Reshaping an antibody Fv against a bacterial DUF3788 family protein

Target sequence: MPDGFHGSKEEWEKLEAPLVEIDELLQNFARENNMKLVKNYHNWPCRHLRWIKDIPKLIEIALEDKELMTFRVWICTFHDIEQKRFWKHATLKSNVSFPEIRDNLAEILADSKKMLESWSAKGLKFAGEINK

Starting design: VH: DVQLQESGPSLVKPSQTLSLTCSVTGDSITSDAWSWIRKFPGNRLEYMGYVDYDGDTFYNPSLKSRISITRDTSKNQYYLDLNSVTTEDTATYYCANIALVYWGQGTLVTVSA VL: DIVLTQSPATLSVTPGNSVSLSCRASQSVHWFLHWYQQKSHESPRLLIKYADERESGIPSRFRGRGRGTRFRLSINSVETEDFGMYFCQQSLELPLTFGGGTKLEIK

Backbone model:
Amino acid sequence: MPDGFHGSKEEWEKLEAPLVEIDELLQNFARENNMKLVKNYHNWPCRHLRWIKDIPKLIEIALEDKELMTFRVWICTFHDIEQKRFWKHATLKSNVSFPEIRDNLAEILADSKKMLESWSAKGLKFAGEINK
Amino acid sequence: DVQLQESGPSLVKPSQTLSLTCSVTGDSITSDAWSWIRKFPGNRLEYMGYVDYDGDTFYNPSLKSRISITRDTSKNQYYLDLNSVTTEDTATYYCANIALVYWGQGTLVTVSA
Amino acid sequence: DIVLTQSPATLSVTPGNSVSLSCRASQSVHWFLHWYQQKSHESPRLLIKYADERESGIPSRFRGRGRGTRFRLSINSVETEDFGMYFCQQSLELPLTFGGGTKLEIK
């Protein structure tokens, strides 16, 4: 349980349990693709696969609604050098059940990586470019 | 060490174009993206738009087609033009980089007959 | 547009006491939420970036927390130089948007 989580240890373990189920697969994918697996960023049940190709990139699989136990897949690339920031992001799945993520995990990760790596630093726009 | 300074008229008549200049020192204008923000009476802040290091722009849809942001890389300046102003455009106008870390001092522009 | 709603509109506090300011987003901004201070006749000053990271030179009595749609700025043991306006700002989507502000004033 991360420091700063609002709730009991039992509640945390329940909320994180689905993500724990796929951790070995995420670690294998991270190793195969030279990525770093980061867990529970900002004290919330989530997993990040992070790497650098031109600019920093991440894939997030996270709890979205703790009452419904739904999850999201979100991708982001950004660069923060000398207070100059550019980023692009997309929600690939929203409010889906965990089995939908688990049962399609390999495809989700491959598609996410492919989409992120198609985004070049030269063509990035600041904040919200995906909506264009 | 980056510094921004707004300049331009403090009084503009309704229906005219509000034109402001931001002079940037301590860095090249081509190395960042640059924004205009305004603060209305009553402390409401509105993000107006930016020009990026490629010269591409973003404009807040709330300003419709009234806004234009341009730059002159040889003078290290960028500009705001806001067309067809009304008294509701009275505000303090700020220039800033895209991360909103470096700000000019702000310039009050009053739109009044 | 992502609407940021700050509460309360005004906080009156005696120096030495602690306060907490609230910012709510109309949709998730993940961690792309920043806090600014603006004193009379000054430009906005970045205090906290990315929900909880203090900008260089910002005293440790300023702390940010939150994620998604709910964020707070805490000021522990308010000092006289802390009075002024406080704004949250999101940077996830264009247009960038600001909260309506909280005025921190002496009681």

The starting Fv spreads both chains across the target. Light Trp31 nestles among target Tyr41, His42, His48, Leu58 and Trp74, while the third light loop hydrogen-bonds to Trp87 and His89. The heavy chain forms salt bridges with Lys84 and Lys125 and leans on Phe126. All structures and outcomes here are computed predictions, and none comes from an assay.

Numbering is sequential along each chain. Antibody residues are marked heavy or light, and unmarked ones belong to the target. Each mutant is compared with the parent, the best design so far.

1. Heavy alanine 99 to glutamate, light leucine 92 to phenylalanine and light leucine 96 to phenylalanine make the modelled interaction much weaker. In the parent, heavy Ala99 rests on Arg85, light Leu92 lies against His89, and light Leu96 grazes Ala127. The mutant has no reliable placement, so any crowding by the new rings is conjecture.

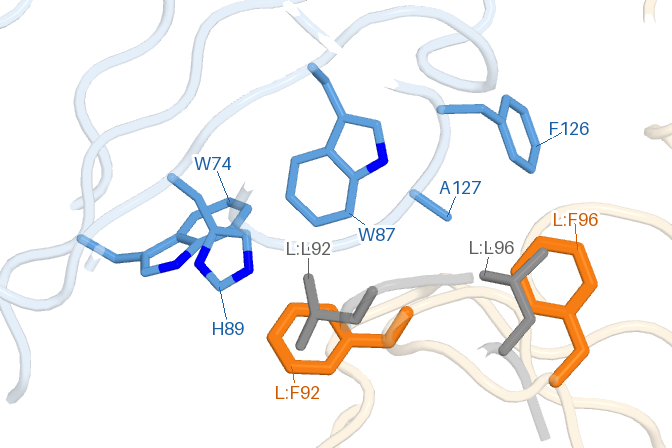
Light leucines 92 and 96 to phenylalanine near Trp87, His89 and Ala127, with old side chains gray, new ones orange and target residues blue. Each close-up shows one of several predicted models, with close polar atoms joined by dashes; the description keeps to bonds found in a majority of the models.

2. With heavy isoleucine 98 to valine, light histidine 30 to phenylalanine and light tryptophan 31 to proline, the modelled interaction weakens sharply. No dependable pose emerges. Proline cannot fill the largely aromatic niche of light Trp31, a plausible cause, but light His30's hydrogen bond to Arg72 and heavy Ile98's packing on Phe126 are also at stake.

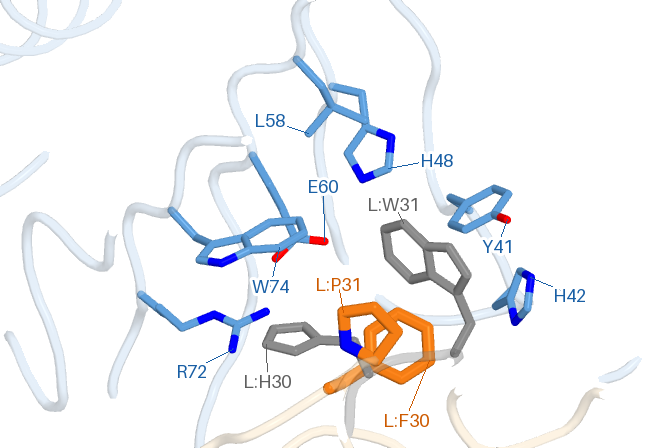
Light tryptophan 31 to proline and histidine 30 to phenylalanine, near Tyr41, Arg72 and Trp74.

3. Heavy alanine 99 to glutamate, light tyrosine 50 to glutamate and light leucine 92 to phenylalanine make the modelled interaction much stronger. The Fv shifts, and heavy Glu99 pairs its charge with Arg85. Light position 50, formerly against Arg85, now hydrogen-bonds to Tyr41 and His42. Light Phe92 trades backbone hydrogen bonds for packing on Phe86 and His89. Mutant 1 shares two of these mutations, suggesting that light Glu50, the retention of light Leu96, or both make the difference. This mutant becomes the parent.

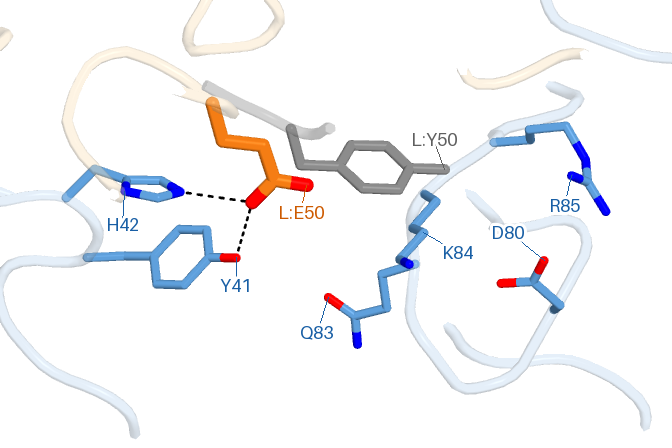
Light tyrosine 50 to glutamate, near Tyr41, His42 and Arg85.

4. Combining heavy tyrosine 53 to valine, light aspartate 52 to glycine and light leucine 94 to methionine greatly weakens the modelled interaction. The pose is uncertain. Heavy Tyr53 only brushes His79 and light Leu94 meets Gly128, whereas light Asp52 hydrogen-bonds to His42 and Asn43, so losing its carboxylate may matter most.

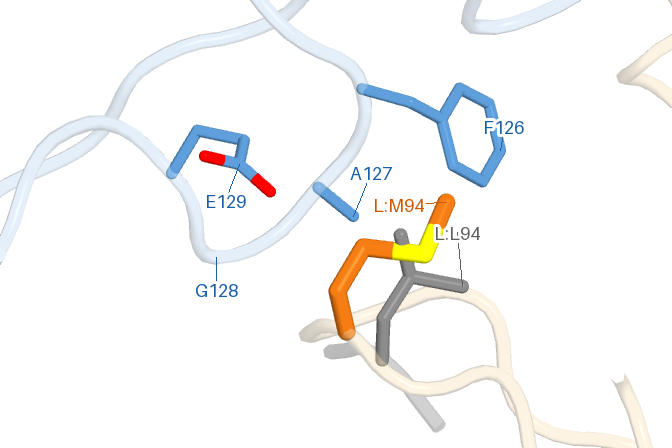
Light leucine 94 to methionine, near Phe126 and Gly128.

5. After heavy tyrosine 50 to histidine, heavy isoleucine 98 to leucine and light serine 28 to threonine, the modelled interaction is stronger. Heavy position 50 lets go of Phe126, but heavy Leu98 settles against Arg85, which isoleucine hardly reached. Light Thr28 finds Arg72, and heavy Asp52 gains a salt bridge to Arg85. Closer packing along the arginines may explain the gain, and all three mutations carry forward.

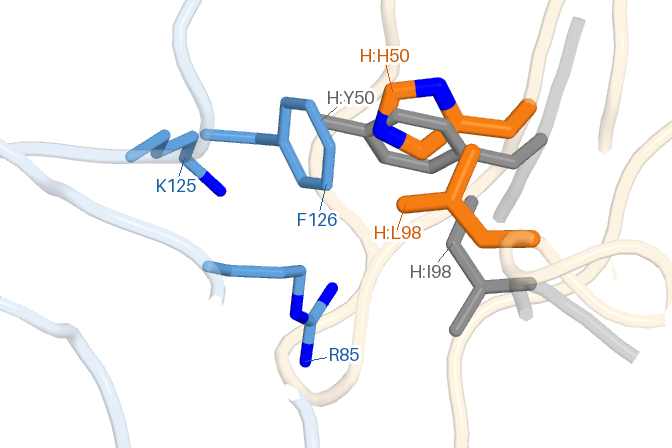
Heavy isoleucine 98 to leucine and tyrosine 50 to histidine, near Arg85 and Phe126.

6. Heavy aspartate 52 to threonine, light aspartate 52 to asparagine and light serine 91 to alanine leave the modelled interaction far weaker. No convincing complex forms. Light Ser91 merely skims Phe126, so suspicion falls on the lost charges, the heavy one facing Arg85 and the light one facing His42 and Asn43.

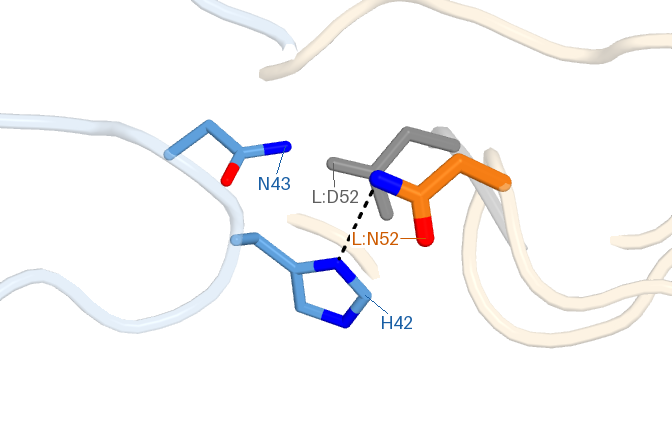
Light aspartate 52 to asparagine, near His42 and Asn43.

7. Heavy tyrosine 53 to serine, light histidine 30 to phenylalanine and light leucine 94 to glutamate weaken the modelled interaction greatly. Light Phe30 keeps Trp74 and adds Arg72, but heavy position 53 leaves Gln83 and Arg85, and light position 94 leaves Phe126, perhaps because a carboxylate suits that ring poorly. The Fv shifts, breaking salt bridges from heavy Asp52 to Arg85 and light Glu50 to Lys84.

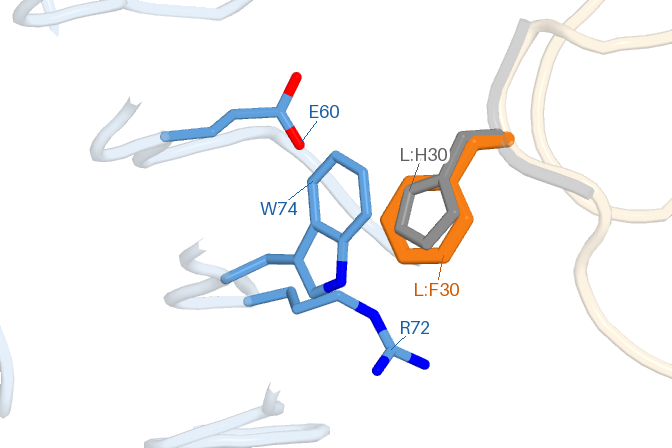
Light histidine 30 to phenylalanine, near Glu60, Arg72 and Trp74.

8. Light threonine 28 to arginine alone makes the modelled interaction much weaker. Threonine packs against Arg72, so repulsion between positive charges is a reasonable inference, though no trustworthy pose confirms it.

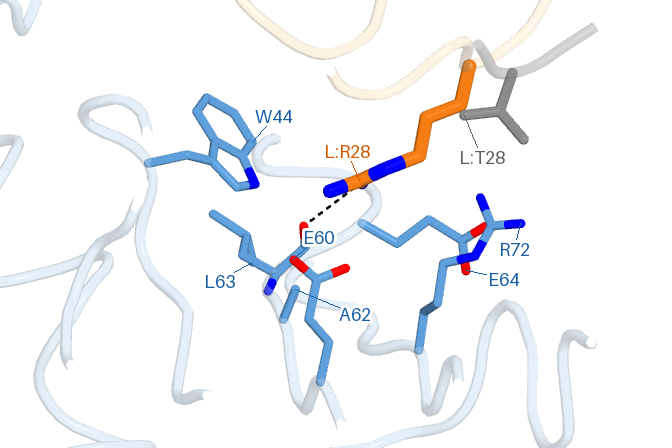
Light threonine 28 to arginine, near Glu64 and Arg72.

9. With heavy leucine 98 to arginine, light serine 91 to glycine and light glutamate 93 to aspartate, the modelled interaction is essentially unchanged. Heavy Arg98 only grazes Arg85, where leucine packed, and the light positions had little contact to lose. That packing appears dispensable in this combination. The parent stays.

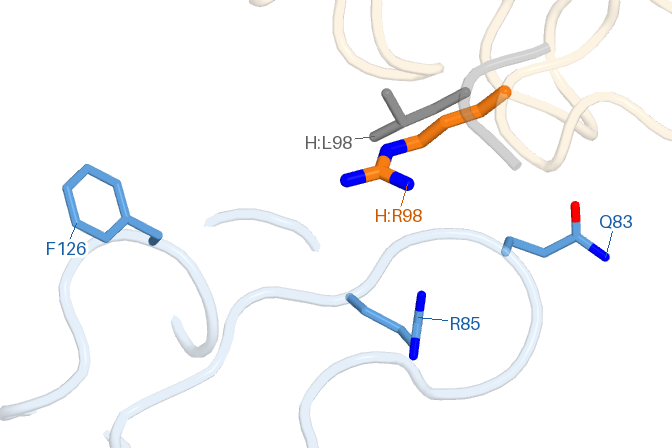
Heavy leucine 98 to arginine, near Arg85 and Phe126.

10. Heavy phenylalanine 58 to leucine, light glutamate 50 to arginine and light phenylalanine 92 to leucine yield a far weaker modelled interaction. Heavy position 58 has no lasting contact either way. As the Fv moves, light Arg50 loses the His42 hydrogen bonds and Lys84 salt bridge, while light Leu92 keeps His89 but surrenders Trp74 and Phe86. Charge reversal and reduced aromatic packing could both contribute.

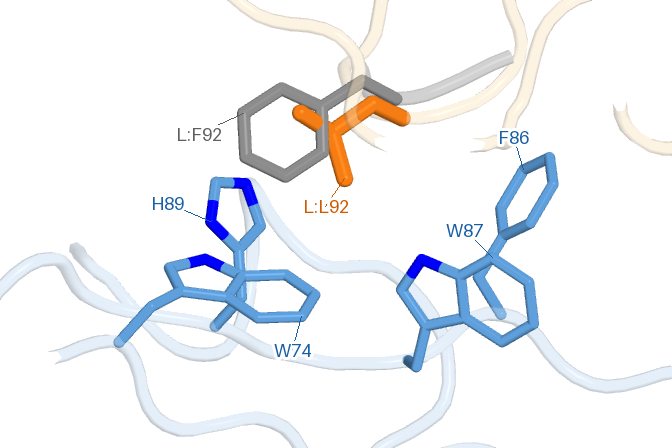
Light phenylalanine 92 to leucine, near Trp74, Phe86 and His89.

11. Light histidine 30 to phenylalanine, light glutamate 50 to tyrosine and light leucine 94 to isoleucine sharply weaken the modelled interaction. The placement is unresolved. Restoring tyrosine removes the carboxylate serving His42 and Lys84, a likely cost, although the other mutations may disturb packing on Trp74 and Phe126.

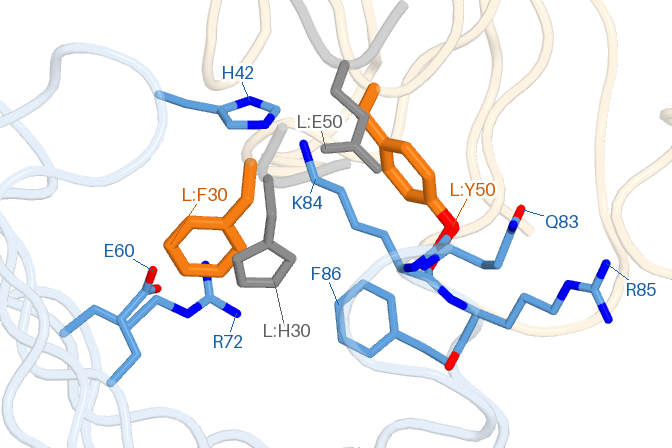
Light glutamate 50 to tyrosine and histidine 30 to phenylalanine, near His42, Arg72 and Lys84.

12. Given light threonine 28 to arginine, light serine 91 to leucine and light phenylalanine 92 to tyrosine, the modelled interaction gets much weaker. No credible pose results. Light Arg28 suffices for such a drop in mutant 8, so this says little about extra bulk near Phe126 or a hydroxyl near His89.

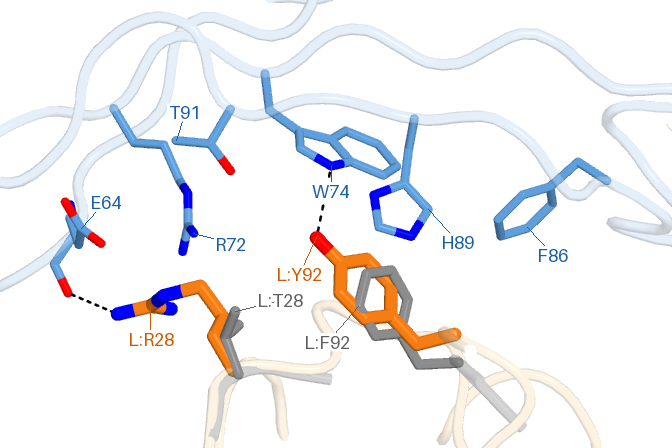
Light phenylalanine 92 to tyrosine and threonine 28 to arginine, near Arg72, Phe86 and His89.

13. Heavy glutamate 99 to serine, light histidine 30 to phenylalanine and light aspartate 52 to serine produce a much weaker modelled interaction. The docking is unsettled. These positions respectively touch Gln83, Trp74, and His42 with Asn43 in the parent. Both light positions have changed in earlier weakened mutants, but never alone, so blame cannot be apportioned.

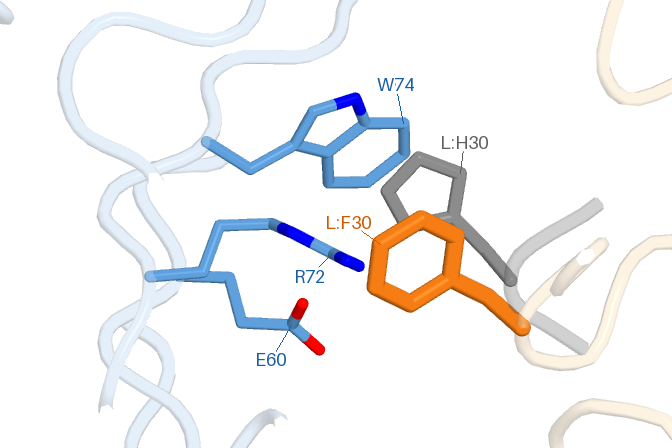
Light histidine 30 to phenylalanine, beside Glu60, Arg72 and Trp74.

14. With heavy tyrosine 53 to leucine, light phenylalanine 92 to glutamine and light glutamate 93 to leucine, the modelled interaction falls steeply. The mutant finds no firm pose. Light Glu93 has no regular partner and heavy Tyr53 meets Gln83 and Arg85, while flexible, polar glutamine probably replaces light Phe92 poorly among Trp74, Phe86 and His89.

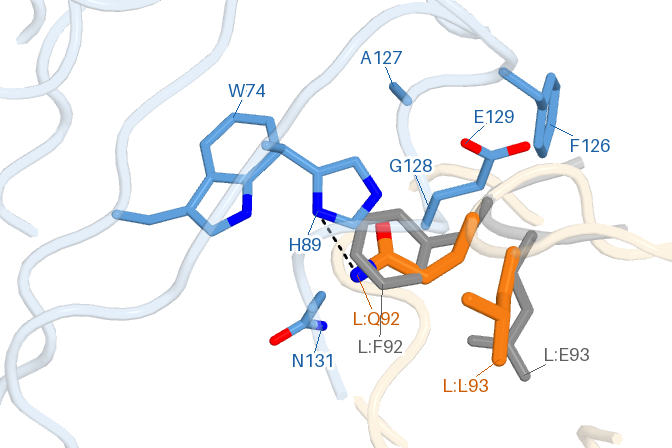
Light phenylalanine 92 to glutamine and glutamate 93 to leucine, near Trp74 and His89.

15. Heavy tyrosine 53 to histidine leaves the modelled interaction about the same. Its contacts with Gln83 and Arg85 vanish, as do the salt bridges lost in mutant 7. These losses alone therefore seem not to explain that mutant's decline. The parent is retained.

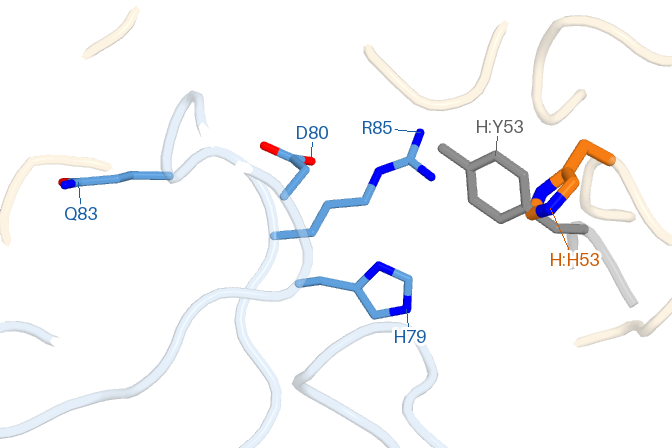
Heavy tyrosine 53 to histidine, near Gln83 and Arg85.

16. Light threonine 28 to tryptophan strengthens the modelled interaction. The indole keeps Arg72 and extends to Glu64, while light His30 gains a hydrogen bond to Glu60. A broad, neutral ring can lie along arginine without repelling it, which may explain the contrast with mutant 8. This becomes the parent.

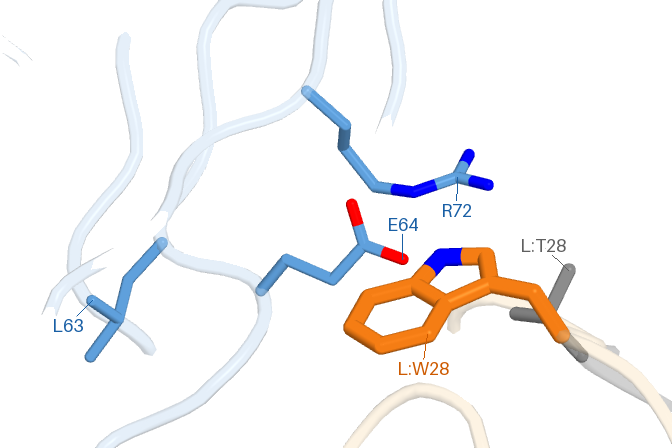
Light threonine 28 to tryptophan, near Glu64 and Arg72.

17. Heavy tyrosine 53 to leucine makes no appreciable difference to the modelled interaction. Its packing on Phe86 disappears, as does that of heavy Leu98 on Arg85, again suggesting a tolerant position. The parent stands.

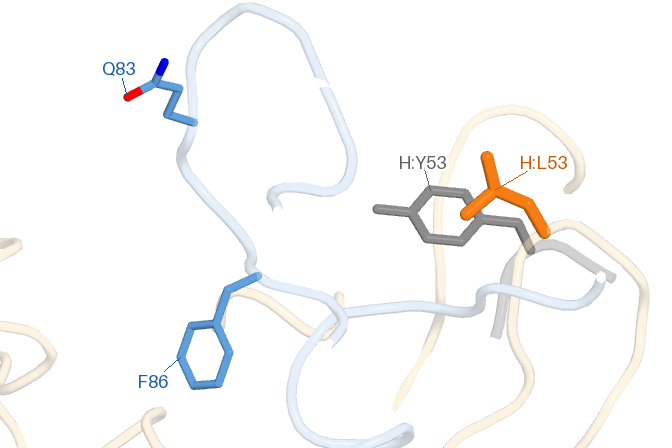
Heavy tyrosine 53 to leucine, near Gln83 and Phe86.

The best design is mutant 16, with a confidently modelled interface and a predicted interaction much stronger than the start's. It carries heavy His50, Leu98 and Glu99 and light Trp28, Glu50 and Phe92.

Final design: VH: DVQLQESGPSLVKPSQTLSLTCSVTGDSITSDAWSWIRKFPGNRLEYMGHVDYDGDTFYNPSLKSRISITRDTSKNQYYLDLNSVTTEDTATYYCANLELVYWGQGTLVTVSA VL: DIVLTQSPATLSVTPGNSVSLSCRASQWVHWFLHWYQQKSHESPRLLIKEADERESGIPSRFRGRGRGTRFRLSINSVETEDFGMYFCQQSFELPLTFGGGTKLEIK

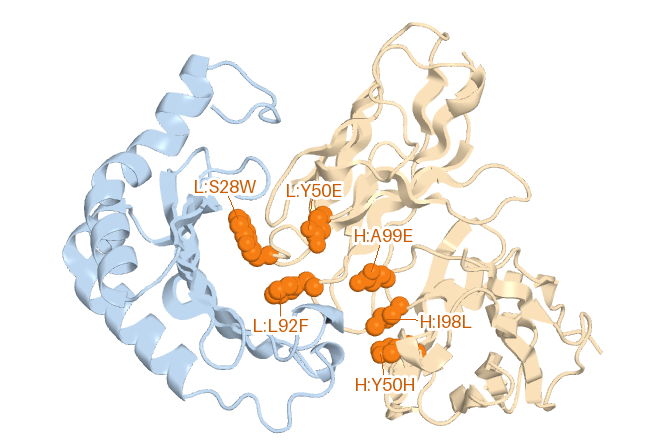
The final complex, target pale blue and antibody pale orange, with side chains that differ from the start as orange spheres.

The predictions favor an interface carried mainly by the light chain. It presents aromatic rings from light Trp28 to Glu64 and Arg72, light Trp31 to Tyr41, His42, His48 and Trp74, and light Phe92 to His89. Carboxylates at light 50 and 52 hydrogen-bond around His42, light His30 and Arg67 engage Glu60, and light Leu94 and heavy Leu98 cover Phe126. Heavy 53 accepts histidine or leucine without gain.

The clearest thing to avoid is arginine at light 28. The predictions also disfavor removing either light carboxylate, losing the rings at light 31 or 92, and phenylalanine at light 30, though these warnings rest on combined mutations.